The starting design was a nanobody that sat against a set of strands and neighboring loops on its target, a Spiroplasma lipoprotein. All structures and outcomes described here were computed, and none was measured.

Target: MKKILSILGTINLLWISTTSLVSCHDSNTFTEKTNDVGEWKGVSLPLNYFIKNNDNKYYAISHLQQNNWIINLFYNDNNLNKLVLEPNYKVWQWKLDTIPNLPKINKQGNIVLE

Starting nanobody: QVQLQESGGGLVQAGGSLRLSCAASGGTISHLYLAWFRQAPGKAREFAAGIDLNGNRTDYEDSVKGRFTISRDNAKNTMYLQMNSLKPEDTAVYYCAAGKIWQDGYGRPPENYDYWGKGTQVTVSS

Predicted starting complex, target first:
């Protein structure tokens, strides 16, 4: 289901199939390794991480859509609908207790400082 | 779970002002992107104004820019729309909306919002 472009009105970040079809590579497959940038901590997460964990942290996720890198910002709490990751997603976790701005990304889909 | 309720609509003369409020219950707006949309009779619902999670960035449709001001008060769990220099073409039902996920350039389509109020009528007479 597609949250970004979804006409269904649900929060699916457009990355995966229905709820019954979680990733075919569950806890043994991880997102791409990323480097820290400012207060964004680079993380590599199992593809089912947000289904199983509500850690009350902000996340930024970039992925390639139609040859353009897209970045999304969300708060991972119990109000977040299911989100299944893909191995080529790049993931950062906000280090602080403040509310972050949506970060900018470069042509490789990595967060850059203002 | 988050429920939104608009207030402050009504009838006003052209050139007048109104302040709309959007009160949230059942959850906090602190982690949400917020927006006002409006819908005139027989027309599509249109983006009017948006404000990011911390209030640092705002976005306005050209026809309201300079006249409308969106703001948020996370402590009061409320969003506002100050509407000045109102025109008859501002007549519409105004809706508040909130979204869980924010992507730059995607704050204007209504399908990117998860929670909606019931709307409040604003009527601007000549």
């Amino acid at each position: 289901m597609k949250k970004i472009l979804s006409i269904l009105g649900t929060i699916n970040l457009l990355w995966i199939s229905t709820t019954s079809l979680v990733s075919c590579h569950d806890s043994n497959t991880f997102t791409e390794k990323t480097n820290d940038v400012g207060e964004w901590k680079g993380v590599s997460l199992p593809l089912n991480y947000f289904i199983k964990n509500n850690d009350n942290k902000y996340y930024a996720i970039s992925h390639l859509q139609q040859n353009n890198w897209i970045i999304n910002l969300f708060y991972n709490d119990n109000n977040l609908n299911k989100l299944v990751l893909e191995p080529n997603y790049k993931v950062w976790q906000w280090k602080l207790d403040t509310i972050p701005n949506l970060p900018k990304i470069n042509k490789q889909g990595n967060i850059v400082l203002e | 779970q988050v429920q939104l309720q608009e207030s402050g609509g009504g009838l006003v003369q052209a050139g007048g002002s109104l302040r709309l409020s959007c009160a949230a219950s059942g959850g906090t707006i602190s982690h949400l992107y917020l927006a006002w949309f409006r819908q005139a009779p027989g027309k599509a619902r249109e983006f009017a104004a948006g404000i990011d999670l911390n209030g640092n960035r705002t976005d306005y449709e050209d026809s309201v820019k300079g006249r409308f001001t969106i703001s948020r008060d996370n402590a009061k769990n409320t969003m506002y729309l100050q509407m000045n220099s109102l025109k008859p073409e501002d007549t519409a039902v105004y809706y508040c909306a909130a979204g869980k996920i924010w992507q730059d350039g995607y704050g204007r389509p209504p399908e990117n919002y998860d929670y909606w109020g019931k709307g409040t009528q604003v009527t601007v007479s000549s």

Residues are numbered sequentially along each chain, without an antibody numbering scheme. In CDR1, His31 hydrogen bonded to target Tyr58 and rested on target Tyr75. CDR2 met the target's Ile99 to Leu102 loop through Leu53, Asn54, Asn56 and Arg57. In CDR3, Trp102 paired backbone to backbone with target Leu73, Ile101 and Gln103 touched target Asn72, Lys100 engaged target Asn79, and Asp104 lay against target Leu102.

## Round 1: Positions 101 and 113

Ile101Leu + Tyr113Glu was predicted to weaken affinity sharply. Ile101 had packed against target Ile11 and Asn72, whereas leucine met target Phe74 in a shifted pose, and Gln103 lost its hydrogen bond to target Asn72. Position 113 made no lasting contact either way. Leucine's different branching may have fitted poorly, though the new charge could also have mattered.

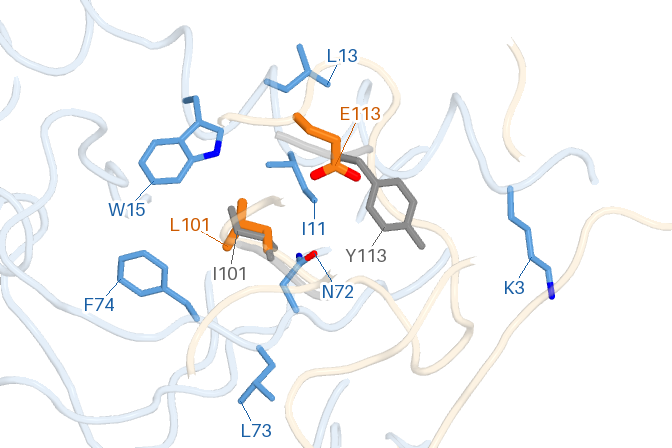
Ile101Leu + Tyr113Glu near target Ile11, Asn72 and Phe74, with old side chains in gray, new ones in orange and target residues in blue. In every panel, a dashed line is a polar contact in that particular model; the description keeps to bonds found in a majority of the models.

## Round 2: Positions 31 and 56

The modeled complex suggested that His31Gln + Asn56Thr greatly loosened binding. The variant could not be placed reliably on the target. Glutamine lacks the ring that His31 had laid against target Tyr75, and threonine may be too short to copy Asn56's hydrogen bond to target Asn101.

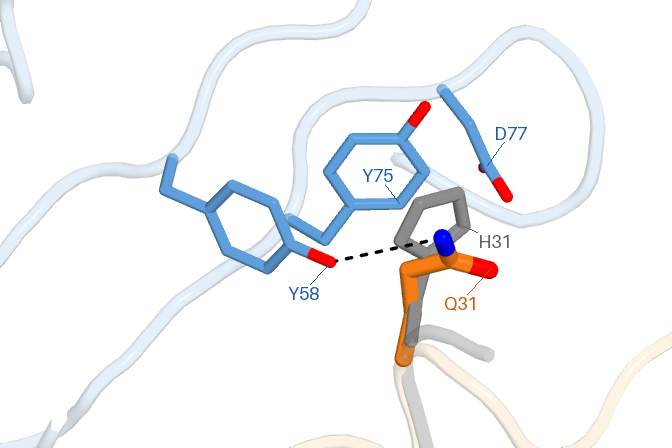
His31Gln beside target Tyr58 and Tyr75.

## Round 3: Positions 54 and 103

Incorporating Asn54Ser + Gln103Ser was expected to leave affinity about the same. Ser54 kept the hydrogen bond to target Asn101 but gave up the contacts with target Ile99. Ser103 lost glutamine's packing, yet hydrogen bonded to target Asn72 and the backbone of target Ile71. Small polar groups apparently sufficed, and the starting design stayed the running best.

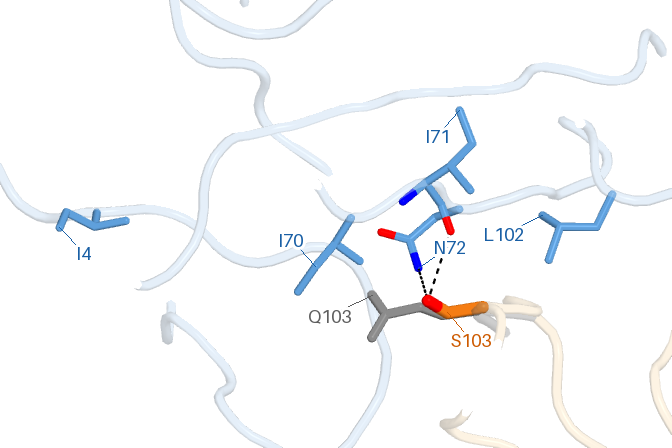
Gln103Ser with target Ile70, Ile71 and Asn72.

## Round 4: Positions 53 and 57

Leu53Arg + Arg57Ile cut predicted affinity steeply, and no dependable pose emerged. The pair put a charge where Leu53 had touched the hydrophobic target Ile99, and removed the side chain that could donate a hydrogen bond to the backbone of target Leu102. Either could have been costly.

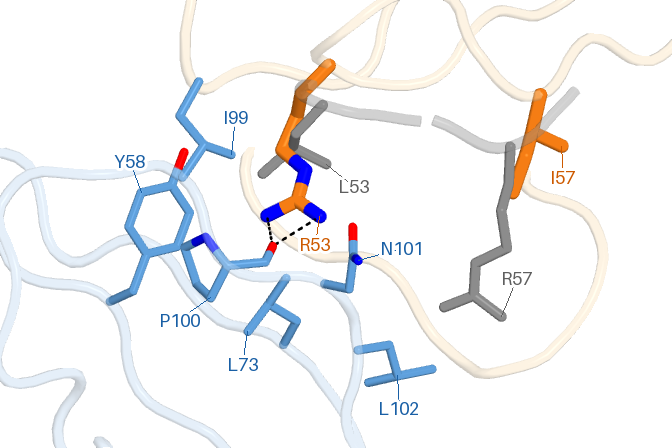
Leu53Arg + Arg57Ile near target Ile99, Asn101 and Leu102.

## Round 5: Positions 54 and 112

In the model, Asn54Glu + Asn112Gly made binding much looser, leaving the pose uncertain. Asn112 had no regular target contact, but Asn54 had hydrogen bonded to target Asn101 and the backbone of target Ile99. Unlike asparagine or serine, charged glutamate has no side-chain donor, which may explain the loss.

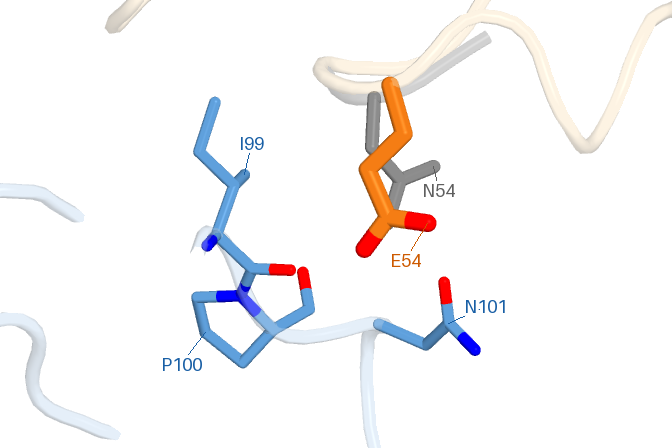
Asn54Glu laid onto the earlier design's pose, beside target Ile99, Pro100 and Asn101.

## Round 6: Positions 57 and 106

Introducing Arg57Ile + Tyr106Pro was expected to reduce affinity. Ile57 lost arginine's bond to the target Leu102 backbone, while position 106 held no stable contact before or after. The pose moved: Ile101 reached target Phe74 and Asp104 paired with the target Ile71 backbone, but Gln103 lost its bond to target Asn72. The new contacts apparently did not cover the losses.

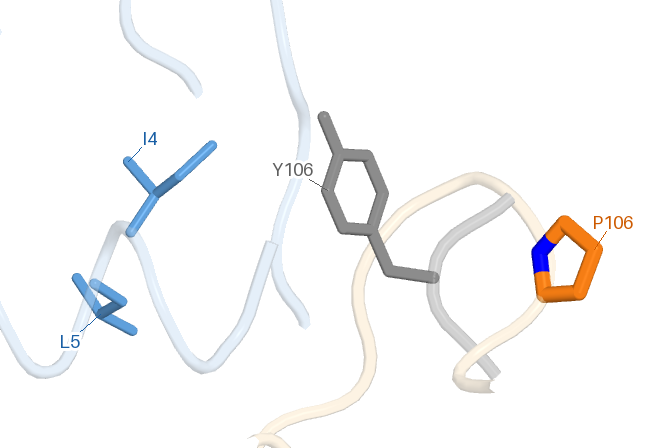
Tyr106Pro near target Ile4 and Leu5.

## Round 7: Positions 111 and 114

Glu111Leu + Asp114Trp was predicted to weaken affinity severely, and no convincing pose was found. Glu111 had only grazed target Lys3 and Ser6, and Asp114 had no consistent contact, so the contacts explain little. Trading acidic residues for hydrophobic ones may have disturbed the shape of CDR3.

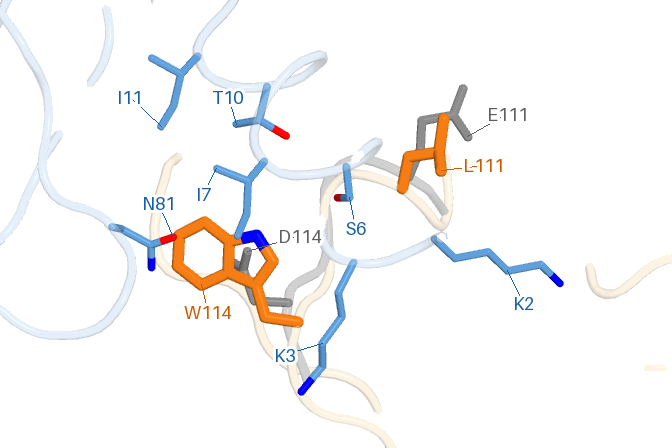
Glu111Leu + Asp114Trp with target Lys3, Ser6 and Asn81.

## Round 8: Positions 31 and 103

Modeling suggested that His31Gly + Gln103Val loosened binding drastically. The nanobody found no settled position. Glycine left nothing to meet target Tyr58 and Tyr75, and valine's side chain could not hydrogen bond to target Asn72 as glutamine and serine had. Both losses may have contributed.

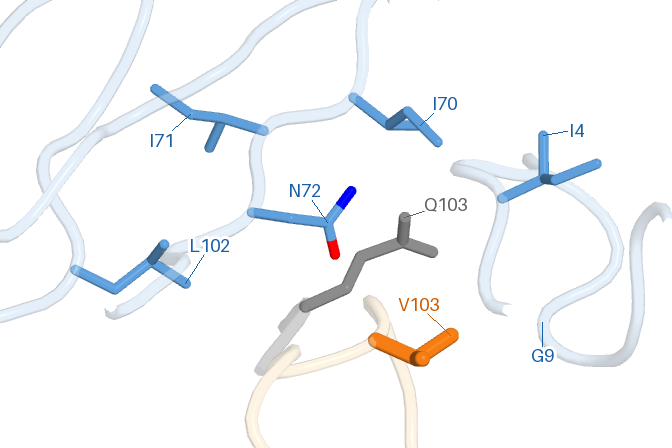
Gln103Val beside target Ile70, Ile71 and Asn72.

## Round 9: Positions 31 and 57

Incorporating His31Val + Arg57Leu was expected to reduce affinity greatly, again without a trustworthy pose. Neither hydrophobic side chain could reproduce the original hydrogen bonds to target Tyr58 and the target Leu102 backbone. Both sites seemed to need more than nonpolar bulk, although their effects were not separated.

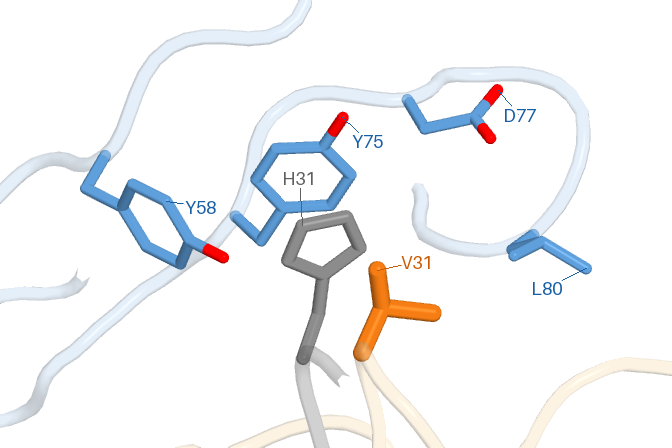
His31Val beside target Tyr58 and Tyr75.

## Round 10: Positions 53 and 103

Leu53Pro + Gln103Ser improved predicted affinity and became the running best. Pro53 only brushed target Ile99, where leucine had packed, and Ser103 rested against target Asn72 without glutamine's hydrogen bond. Meanwhile, Asn54 gained a bond to the target Pro100 backbone. Proline may have held CDR2 in a helpful shape, but neither replacement was tested alone.

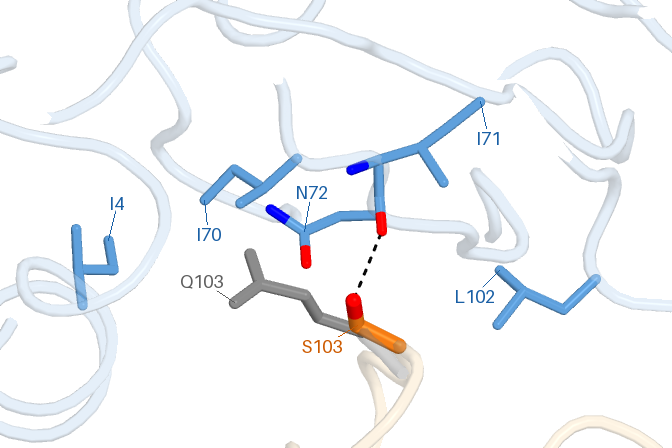
Gln103Ser near target Ile70, Ile71 and Asn72.

## Round 11: Positions 103 and 106

The modeled complex suggested that Ser103Asn + Tyr106Gln left binding essentially unchanged, so the pair was not kept. Asn103 added a hydrogen bond to target Asn72, but Gln106 lost the contact Tyr106 had by now made with target Thr10. Arg57 also came near the similarly charged target Lys104. These effects may have canceled.

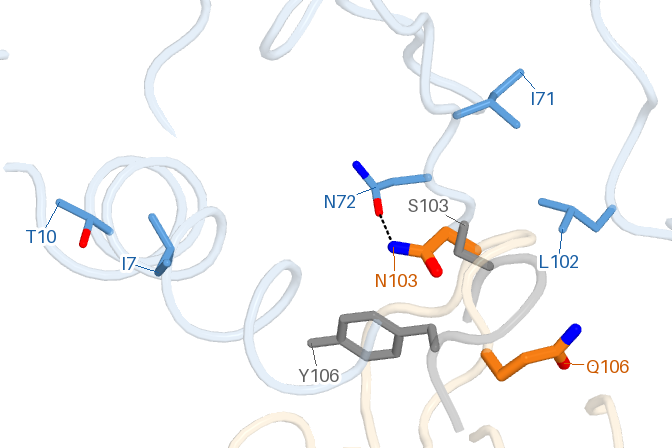
Ser103Asn + Tyr106Gln with target Thr10, Ile71 and Asn72.

## Round 12: Positions 30 and 113

Incorporating Ser30Arg + Tyr113Thr was expected to boost affinity, and both were carried forward. Ser30 had skimmed target Tyr58 and Ile99, whereas the longer arginine packed against that isoleucine. Position 113 still had no persistent contact. The pose shifted and Ser103 stopped packing against target Asn72, so the source of the gain was unclear.

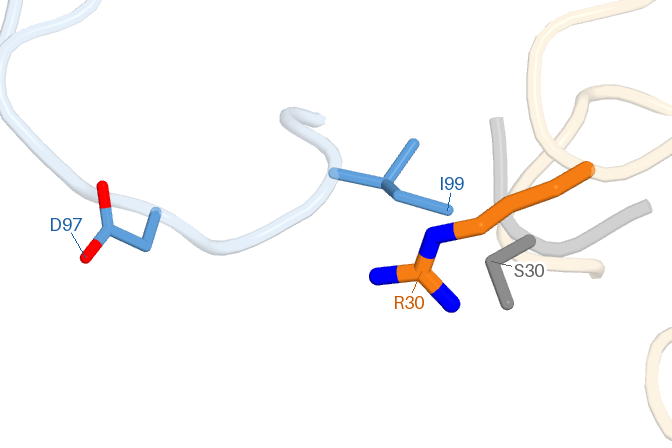
Ser30Arg near target Asp97 and Ile99.

## Round 13: Position 99

Gly99Val, on its own, improved predicted affinity and joined the running best. Neither residue held a steady contact with the target, and Trp102 lost a contact with target Tyr58 as the pose adjusted. The benefit was probably indirect: valine restricts the backbone far more than glycine and may have steadied the base of CDR3.

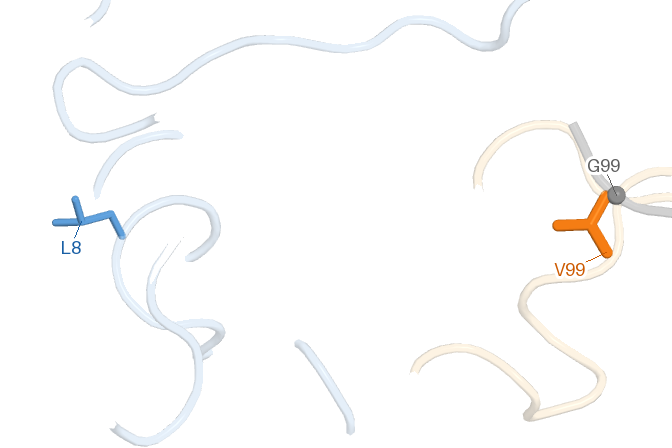
Gly99Val with target Leu8.

## Round 14: Positions 30 and 106

According to the model, Arg30Met + Tyr106Glu made no real difference to binding, and it was set aside. The pose shifted, with Met30 only lightly touching target Tyr58 and Ile99, while position 106 remained unengaged. Arginine's packing against target Ile99 appeared dispensable.

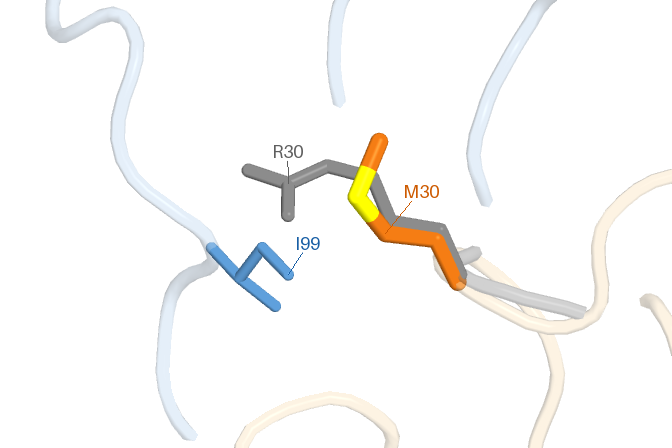
Arg30Met beside target Ile99.

## Round 15: Position 104

Introducing Asp104Glu was not expected to alter affinity appreciably, and aspartate stayed. Asp104 had packed against target Leu102, while the longer glutamate made glancing contact with target Ile7, Ile71 and Leu102. The site seemed to accommodate either acid.

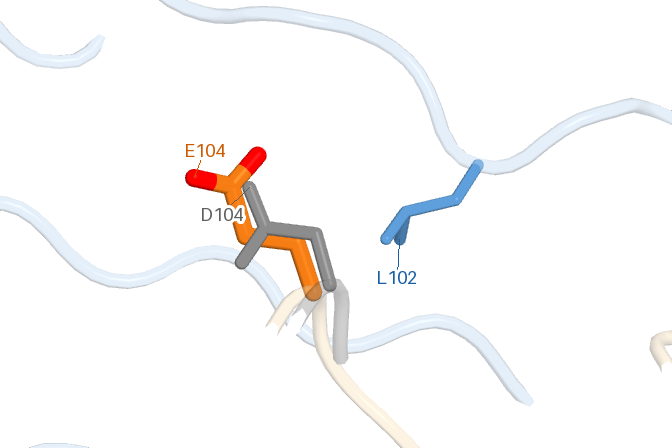
Asp104Glu beside target Leu102, with the old binder laid onto the new pose.

## Round 16: Positions 101 and 104

Ile101Ser + Asp104Glu was predicted to weaken affinity. Ile101 had been packing against target Asn72, Phe74 and Leu80, and serine offered only a hydrogen bond to that asparagine. Glu104 formed a salt bridge with target Lys104, but in the shifted pose Trp102 left target Phe74 and Ser103 traded its bond to the target Ile71 backbone for packing against target Asn72. Since Asp104Glu alone had been neutral, losing isoleucine's hydrophobic bulk was the likely cause.

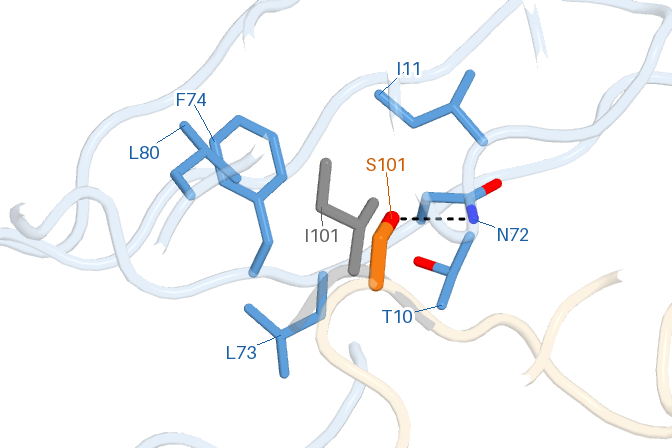
Ile101Ser among target Asn72, Phe74 and Leu80.

## Round 17: Positions 57 and 106

The modeled complex suggested that Arg57Asn + Tyr106Trp loosened binding. The pose moved, and Arg57's by now faint contact with target Leu102 gave way to an equally faint one between Asn57 and target Asn101. Trp106 just reached target Asn72. Such marginal contacts did not explain the drop.

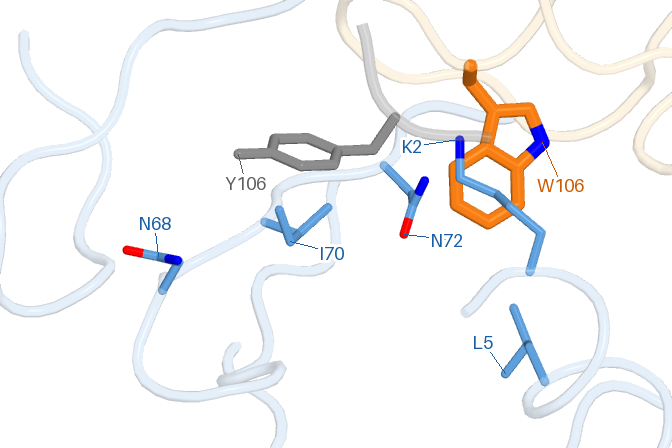
Tyr106Trp near target Asn68, Ile70 and Asn72.

## Round 18: Positions 53 and 56

Incorporating Pro53His + Asn56Asp was expected to reduce affinity sharply. His53 packed against target Leu73 as well as Ile99, and Asp56 kept the bond to target Asn101. However, the pose shifted, Asn54 lost its bond to the target Pro100 backbone, and Trp102 moved off target Leu73 and Phe74 onto target Leu102. The bulkier histidine may have displaced the tryptophan, though the added charge could share the blame.

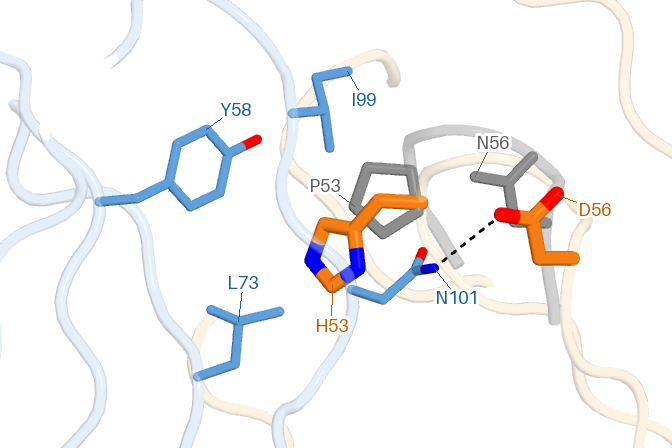
Pro53His + Asn56Asp with target Leu73, Ile99 and Asn101.

## Round 19: Positions 30 and 106

Arg30Ser + Tyr106Trp left predicted affinity much as it was and was not adopted. Ser30 merely skimmed target Tyr58 and Ile99, Trp106 found no lasting partner, and Asp104 lost its packing against target Leu102. The result again suggested that Arg30 mattered little, and pointed to Arg57Asn as the likelier problem in round 17.

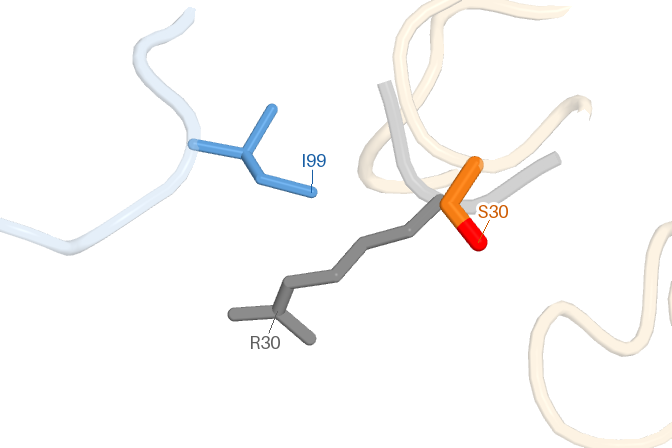
Arg30Ser beside target Ile99.

## The final design

The best design came from round 13 and carried Ser30Arg + Leu53Pro + Gly99Val + Gln103Ser + Tyr113Thr. It was predicted to bind far better than the start, with a confidently modeled interface.

Final nanobody: QVQLQESGGGLVQAGGSLRLSCAASGGTIRHLYLAWFRQAPGKAREFAAGIDPNGNRTDYEDSVKGRFTISRDNAKNTMYLQMNSLKPEDTAVYYCAAVKIWSDGYGRPPENTDYWGKGTQVTVSS

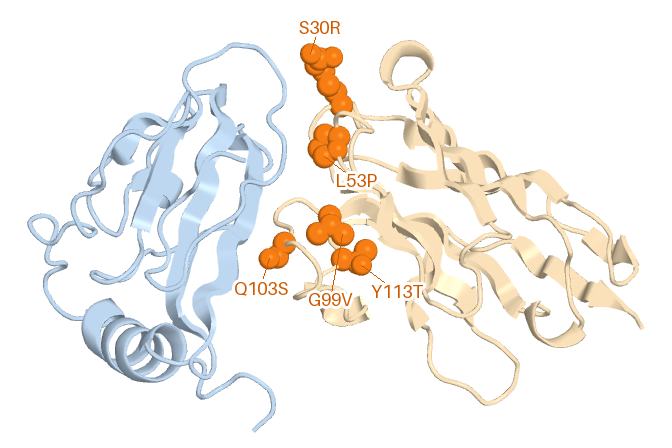
The whole final complex, with the target in pale blue, the binder in pale orange and side chains that differ from the start as orange spheres.

## What this target wants

The predictions favored a CDR3 lying along the target's Ile70 to Tyr75 strand. Ile101 supplied branched hydrophobic bulk against target Phe74 and Leu80, while Trp102 paired with the strand's backbone and covered target Leu73 and Phe74. Position 103 suited a polar side chain such as serine, and Lys100 and Asp114 added hydrogen bonds to the target loop holding Asn79 and Asn81. Valine was preferred to glycine at binder position 99, apparently for loop shape.

Elsewhere, the models favored His31's polar ring against target Tyr58 and Tyr75, a compact Pro53 against target Ile99, and neutral hydrogen bonders at 54 and 56 facing target Asn101. Arg57 seemed worth keeping, since every variant without it fared worse. Binder positions 30 and 106 looked fairly permissive, and 104 accepted either acid.

The predictions argued against replacing His31, shrinking or reshaping Ile101, putting large residues at 53 or acids at 54 and 56, and making 111 and 114 hydrophobic. Most of these warnings came from paired replacements, so they are less certain for any single position.